# Mutating a nanobody against ribosome-binding factor A

Ribosome-binding factor A, here from Gammaproteobacteria, helps the small ribosomal subunit mature. The site in question spans β-strands and their neighboring loops and helices.

Target sequence: MAQGIDRPRRVGHLIQRQLAEILREELRDEIPGLVSITGVDMSRDLRHATTYVSLIGGNNDGKALIDVLKEHRHSLRSALSRSLNLRFTPEIHFRYDKTIEHGVRLSNLITEANAMRPNDDVDDGA

Starting nanobody: QVQLQESGGGLVQAGGSLRLSCAASGNTDSIDIMGWYRQAPGKEREFVAAIDRGGRTEYADSVKGRFTISRDNAKNTVYLQMNSLKPEDTAVYYCASDSGEYWGQGTQVTVSS

This is the structural model for those sequences.
Amino acid sequence: MAQGIDRPRRVGHLIQRQLAEILREELRDEIPGLVSITGVDMSRDLRHATTYVSLIGGNNDGKALIDVLKEHRHSLRSALSRSLNLRFTPEIHFRYDKTIEHGVRLSNLITEANAMRPNDDVDDGA
Amino acid sequence: QVQLQESGGGLVQAGGSLRLSCAASGNTDSIDIMGWYRQAPGKEREFVAAIDRGGRTEYADSVKGRFTISRDNAKNTVYLQMNSLKPEDTAVYYCASDSGEYWGQGTQVTVSS
């Protein structure tokens, strides 16, 4: 059976949920702002989890967020392993996701510019 | 799939208060952060406030000290208490999930001077 086709997606969703709780508890005092995990992309061999994160509110310092996450990577991986009882916990890689900011901007500009002008704040224009 | 429904908007005099509600339904287990954004005529939609499942909050500087966001996880509902309202707070207020994928239809808040 080709369990690998669906298994990376299922493991990714599980990591997303558990890691969100772990980040809330372990990073509460480290970073001003709310940390959202917007997605987890699992490798097919289940050895690597690319975790997309966004910072809501605060100073919105994506670089600082990524630096703190990298600094705590091993403790976060250990917490994830304990939470999930995984025999083999993947390496966690963090990427900053601007989707929330981009989606808000795009929604505004589509409404206003749908018939009027190209806009450099929207990648494909209107 | 998640649906968000705002309520509680209206017309209020400057200095007054309003309380907005946002009820989430559907697959709400996937939602960690819920928040409010607003859009005044001719302006970009801007962040107002957000709250996570643990109760931690963030606010835009323009509303800090005047607005309070809160959450009832059992009801999957988020509230925005807006005090000391100013004409500059006039806007359509939208509820949103943390992914930015789900938005409510918006509720109008009008603050008269």

All structures and binding changes here are computational predictions, not laboratory observations. Residues are numbered sequentially along each chain, without an antibody scheme.

At the start, the nanobody's Ile33 rests on target Leu34, Ser36 and Ile56, while its Asp32 forms a salt bridge with target Arg24. CDR2 gathers around target Leu34, and the framework reaches target Val104 and Asn108. Each round mutates the working design, the best so far.

## Round 1: Asp98Ala

Applied to the starting nanobody, Asp98Ala is predicted to be binding-neutral. This CDR3 aspartate only grazes target Ser36, Ile56 and Ile100. Alanine settles against Ile56, but the nanobody's Phe47 loses target Gly57, perhaps an even trade. The mutation is not kept.

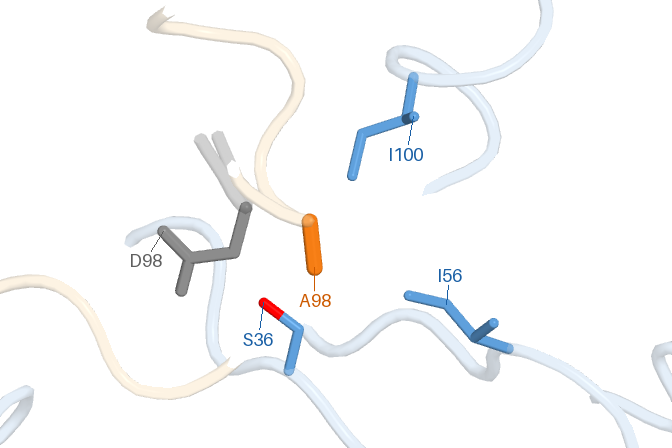
Asp98Ala near target Ser36, Ile56 and Ile100, with the old side chain gray, the new one orange and target residues blue. In every panel, a dashed line is a polar contact in that particular model; the discussion ignores those that don't recur across predictions.

## Round 2: Asp98Asn and Glu101Val

Our model suggests that Asp98Asn with Glu101Val enhances recognition of the target. Asn98 brushes target Ser36 and Thr38, and Val101 grazes Thr38, where glutamate had no lasting contact. The pose shifts, letting nanobody Ser99 hydrogen-bond to target Ser54 and nanobody Ala50 meet target Ile56, although some framework packing is lost.

Shedding two negative charges may suit these uncharged strands, but neither mutation can be credited alone. Both enter the working design.

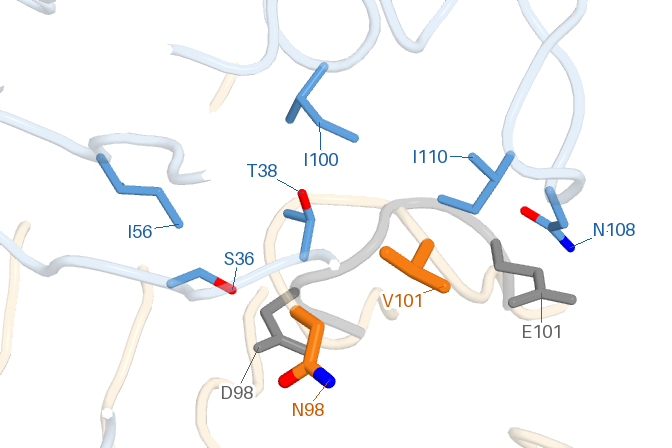
Asp98Asn and Glu101Val with target Ser36, Thr38, Ile56 and Ile100.

## Round 3: Arg53Tyr and Ser99Ala

For Arg53Tyr with Ser99Ala, predicted binding is steady. In CDR2, tyrosine lies against target Arg24, which the like-charged arginine hardly reached. Ala99 gives up serine's bond to target Ser54 and contact with target Ile100, leaning on target Ile56 instead. Gains and losses may cancel, and the working design stands.

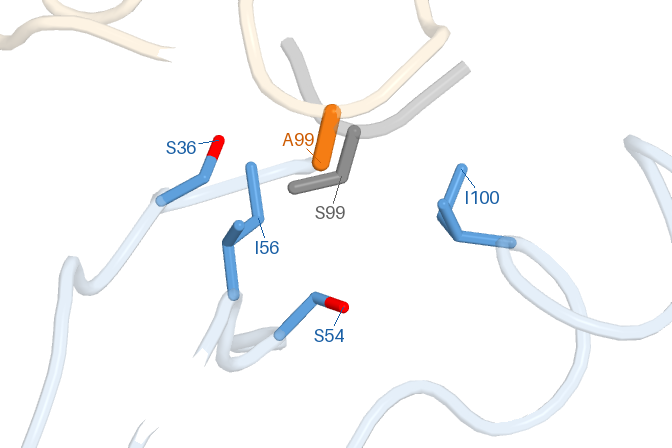
Ser99Ala with target Ser54, Ile56 and Ile100.

## Round 4: Ile33Phe and Asn98Tyr

Under Ile33Phe and Asn98Tyr, modelled binding is far worse. In CDR1, Phe33 exchanges target Leu34 for Val35, while Tyr98 merely skims the same strand. The pose shifts, and nanobody Ala50 and Glu58 lose target Ile56. Two aromatic rings may be more than this surface can accommodate.

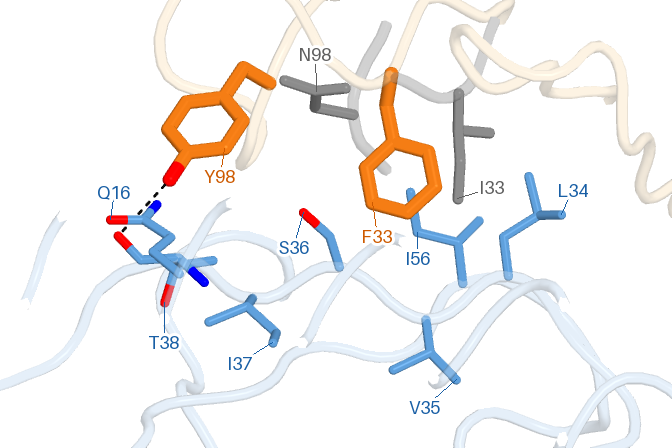
Ile33Phe and Asn98Tyr along target Leu34 to Thr38.

## Round 5: Ala50Tyr and Arg56Leu

The variant with Ala50Tyr and Arg56Leu is expected to bind much more weakly than the working design. It cannot be placed reliably, so its contacts are unknown. Leucine cannot reproduce Arg56's hydrogen bonds to the target backbone at Arg28, Ile31 and Gly33, and tyrosine might crowd target Ile56.

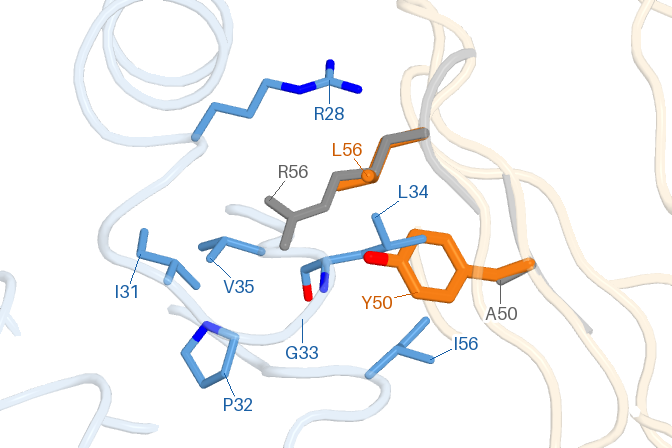
Ala50Tyr and Arg56Leu laid onto the earlier pose, with target Arg28, Ile31, Gly33 and Ile56.

## Round 6: Ala50Phe, Arg56Met and Val101His

The computed outcome of Ala50Phe, Arg56Met and Val101His is a loss of engagement. Phe50 retains contact with target Ile56, and His101 gains a hydrogen bond to target Asp97 and packing against target Thr38 and Thr99. Met56 touches target Arg28 but makes none of arginine's backbone bonds. Again, those missing bonds or bulk at position 50 could be responsible.

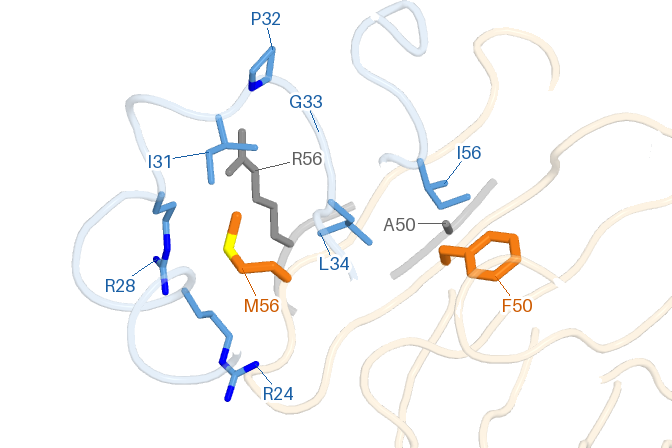
Ala50Phe and Arg56Met with target Arg28, Leu34 and Ile56.

## Round 7: Ile33Val, Arg53Tyr and Ser99Ala

Applied together, Ile33Val, Arg53Tyr and Ser99Ala are predicted to favor binding. The latter two were neutral in round 3, so valine makes the difference in this setting. It touches target Leu34, Ser36 and Ile56 just as isoleucine did; the contacts don't explain the gain, though a smaller side chain may fit more easily. All three are kept.

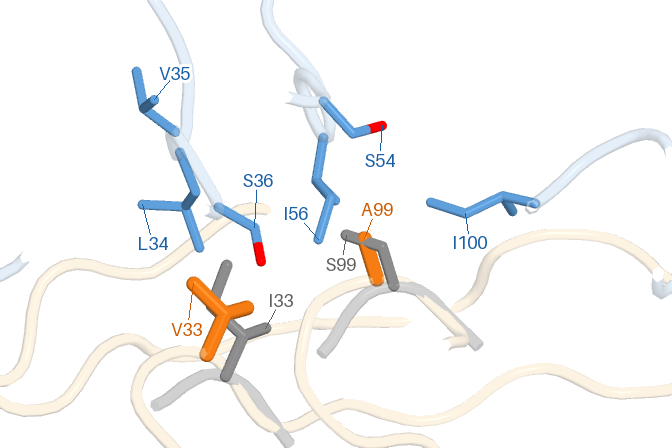
Ile33Val and Ser99Ala with target Leu34, Ser36, Ser54 and Ile56.

## Round 8: Val33Asn

Our model suggests that Val33Asn hinders recognition. Asparagine hydrogen-bonds to target Ser36 but abandons valine's packing, including that against target Leu34 and Ile56. A polar bond seems poor compensation between these greasy neighbors.

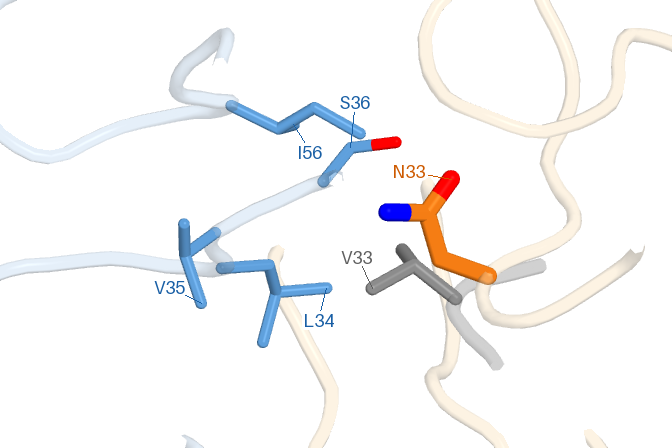
Val33Asn with target Leu34, Ser36 and Ile56.

## Round 9: Tyr53Leu

For Tyr53Leu, predicted binding is higher. Leucine has less contact with target Arg24 than tyrosine did, so the benefit may be indirect. Nanobody Asp32 leaves its salt bridge with Arg24 and hydrogen-bonds to target Ser36 and the Ile37 backbone, possibly a firmer anchor than a flexible arginine. Leu53 joins the working design.

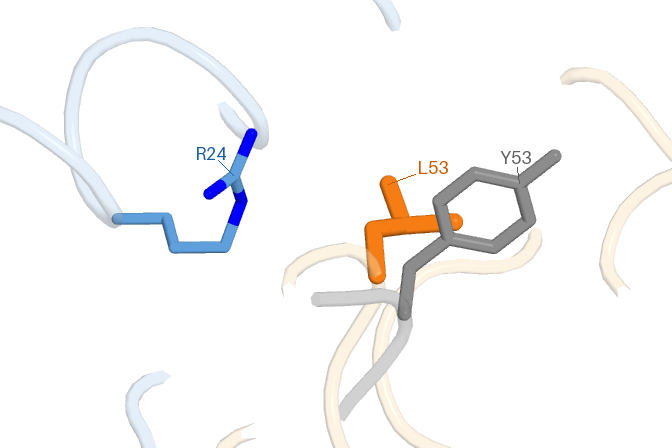
Tyr53Leu beside target Arg24.

## Round 10: Asp52Gln

Under Asp52Gln, modelled binding is far worse. Glutamine still lies against target Arg24 and Leu34 and adds a bond to the target's Val35 backbone. However, a negative charge beside Arg24 disappears, and nanobody Asp32 returns from the strand to its old salt bridge. Either change could contribute.

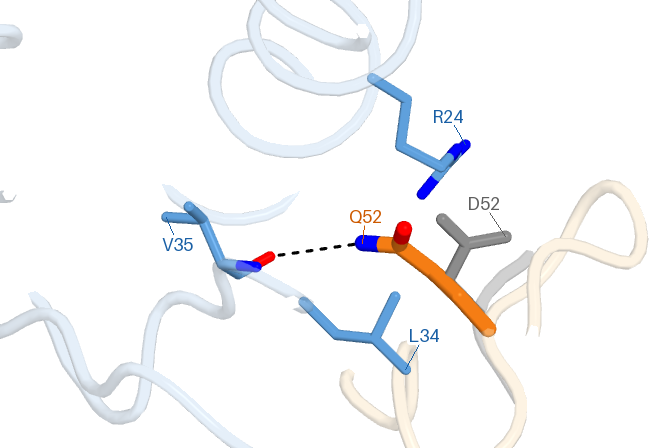
Asp52Gln with target Arg24, Leu34 and Val35.

## Round 11: Gly100Leu

The Gly100Leu variant is expected to bind far more weakly. Leucine presses against target Ile100, which glycine scarcely reached, yet nanobody Asp32 again loses its strand bonds. CDR3 may need glycine's small size or backbone freedom here.

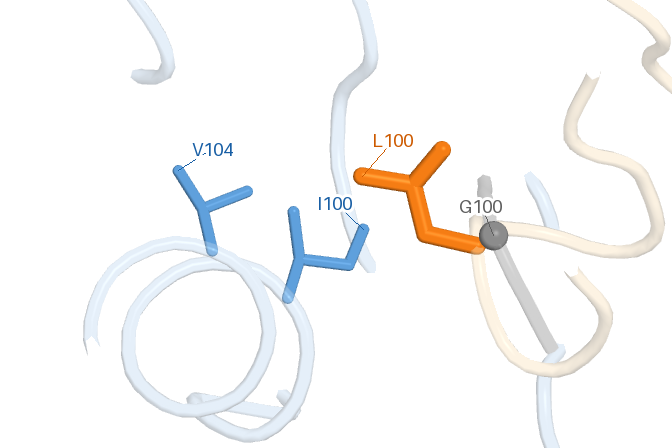
Gly100Leu with target Ile100 and Val104.

## Round 12: Gly54Ser and Asn98Leu

The computed result of Gly54Ser with Asn98Leu is reduced engagement. Ser54, like glycine, only grazes target Arg24. Asn98 by now bonds to the target's Ile37 backbone; leucine replaces that with packing on target Ile56 and Ile100 and a bond from its own backbone to target Ser36. The pose shifts and nanobody Asp32 leaves the strand, suggesting that the lost polar contacts outweigh the new packing.

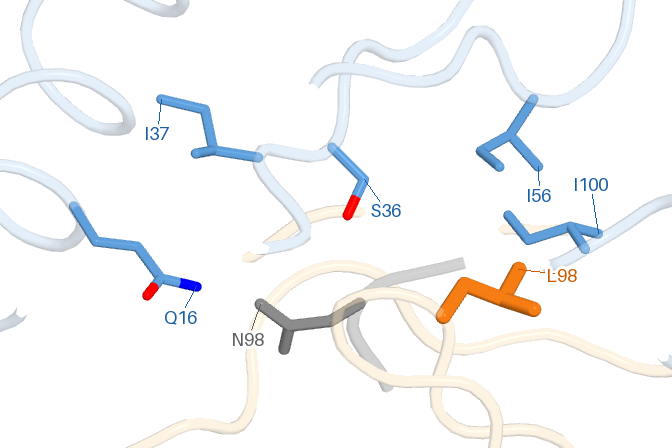
Asn98Leu with target Ser36, Ile37, Ile56 and Ile100.

## Round 13: Ile51Thr

Applied to the working design, Ile51Thr is predicted to disfavor binding. Both side chains sit at the fringe of target Leu34. Nanobody Asp32 nevertheless reverts to target Arg24, so isoleucine may help by supporting the binding loops from within.

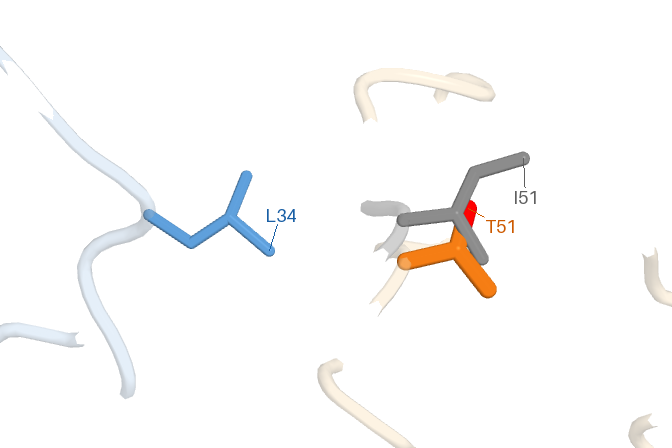
Ile51Thr near target Leu34.

## Round 14: Val33His and Asn98Ser

Our model suggests that Val33His with Asn98Ser greatly hinders recognition. His33 loses target Leu34, and the shorter Ser98 loses the bond to the target's Ile37 backbone. Nanobody Asp52 and Glu58 also release target Leu34 and Gly33, respectively. The two mutations' effects cannot be separated.

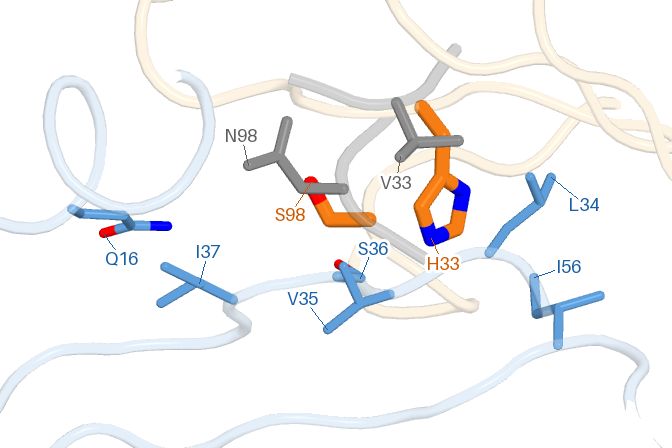
Val33His and Asn98Ser with target Leu34, Ser36, Ile37 and Ile56.

## Round 15: Gly54Asp

For Gly54Asp, predicted binding holds steady. Aspartate turns a glancing contact with target Arg24 into a salt bridge, but sits near the like-charged target Glu25. Nanobody Arg56 also loses its bond to the target's Arg28 backbone. These effects may balance, and Gly54 stays.

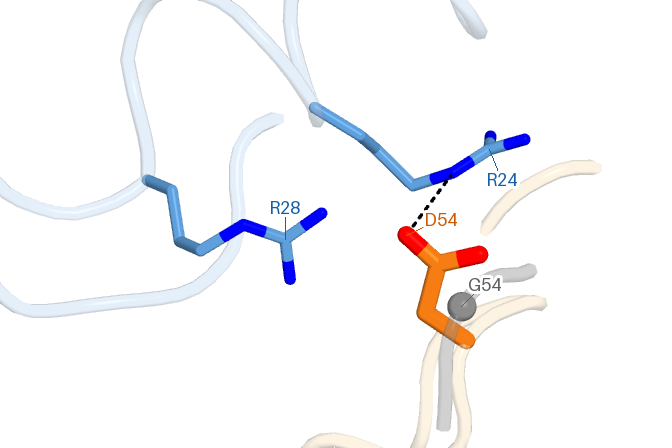
Gly54Asp with target Arg24 and Arg28.

## Round 16: Ala50Phe, Asp52Glu and Glu58Met

Under Ala50Phe, Asp52Glu and Glu58Met, modelled binding is worse. Phe50 leans more fully on target Ile56, and Glu52 keeps aspartate's partners. Met58 forfeits hydrogen bonds to the target backbone at Gly33 and Gly58, while nanobody Val33 loses target Leu34 and Ser36. Both lost bonds and added bulk are plausible causes.

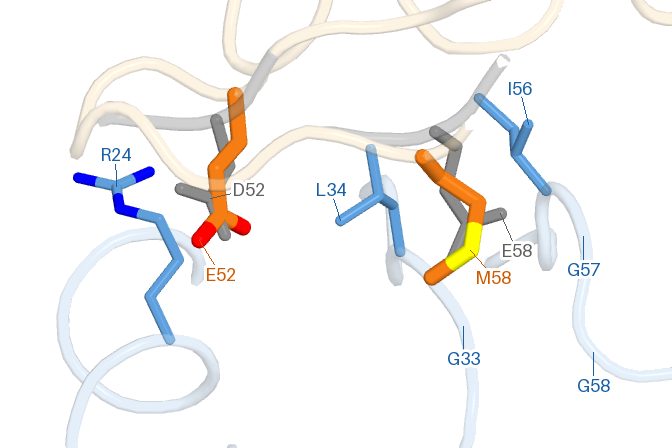
Asp52Glu and Glu58Met with target Arg24, Gly33, Leu34 and Gly58.

## What this target wants

The best design is that of round 9, carrying Ile33Val, Arg53Leu, Asp98Asn, Ser99Ala and Glu101Val. It is predicted to bind far better than the start, with a confidently modelled interface.

Final sequence: QVQLQESGGGLVQAGGSLRLSCAASGNTDSIDVMGWYRQAPGKEREFVAAIDLGGRTEYADSVKGRFTISRDNAKNTVYLQMNSLKPEDTAVYYCASNAGVYWGQGTQVTVSS

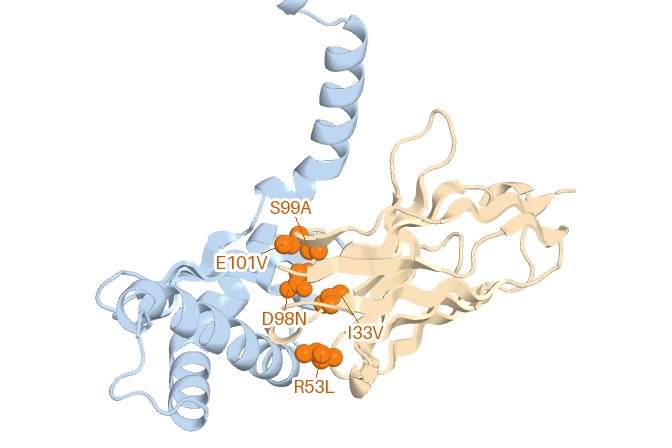
The final complex, with the target pale blue, the nanobody pale orange and side chains that differ from the start as orange spheres.

The predictions favor compact nonpolar side chains over the target's strands: nanobody Val33 on target Leu34, Ser36 and Ile56, Ala99 on target Ile56 and Ile100, and Val101 on target Thr38. Framework Phe47 and Arg45 add packing on target Ile56 and Val104, respectively.

Around that core, they favor polar side chains that reach the target's backbone: nanobody Asp32 and Asn98 to target Ile37, Arg56 to target Arg28, and Glu58 to target Gly33 and Gly58. They also prefer Ile51, Asp52, Leu53 and Gly100 in the nanobody.

Changes to avoid include asparagine at 33, glutamine at 52 and leucine at 100. Rings at 33 or 50 and nonpolar replacements at 56 or 58 also fare poorly, though they are tested only in combinations. An added contact is often a bad bargain when it unsettles the existing hydrogen bonds.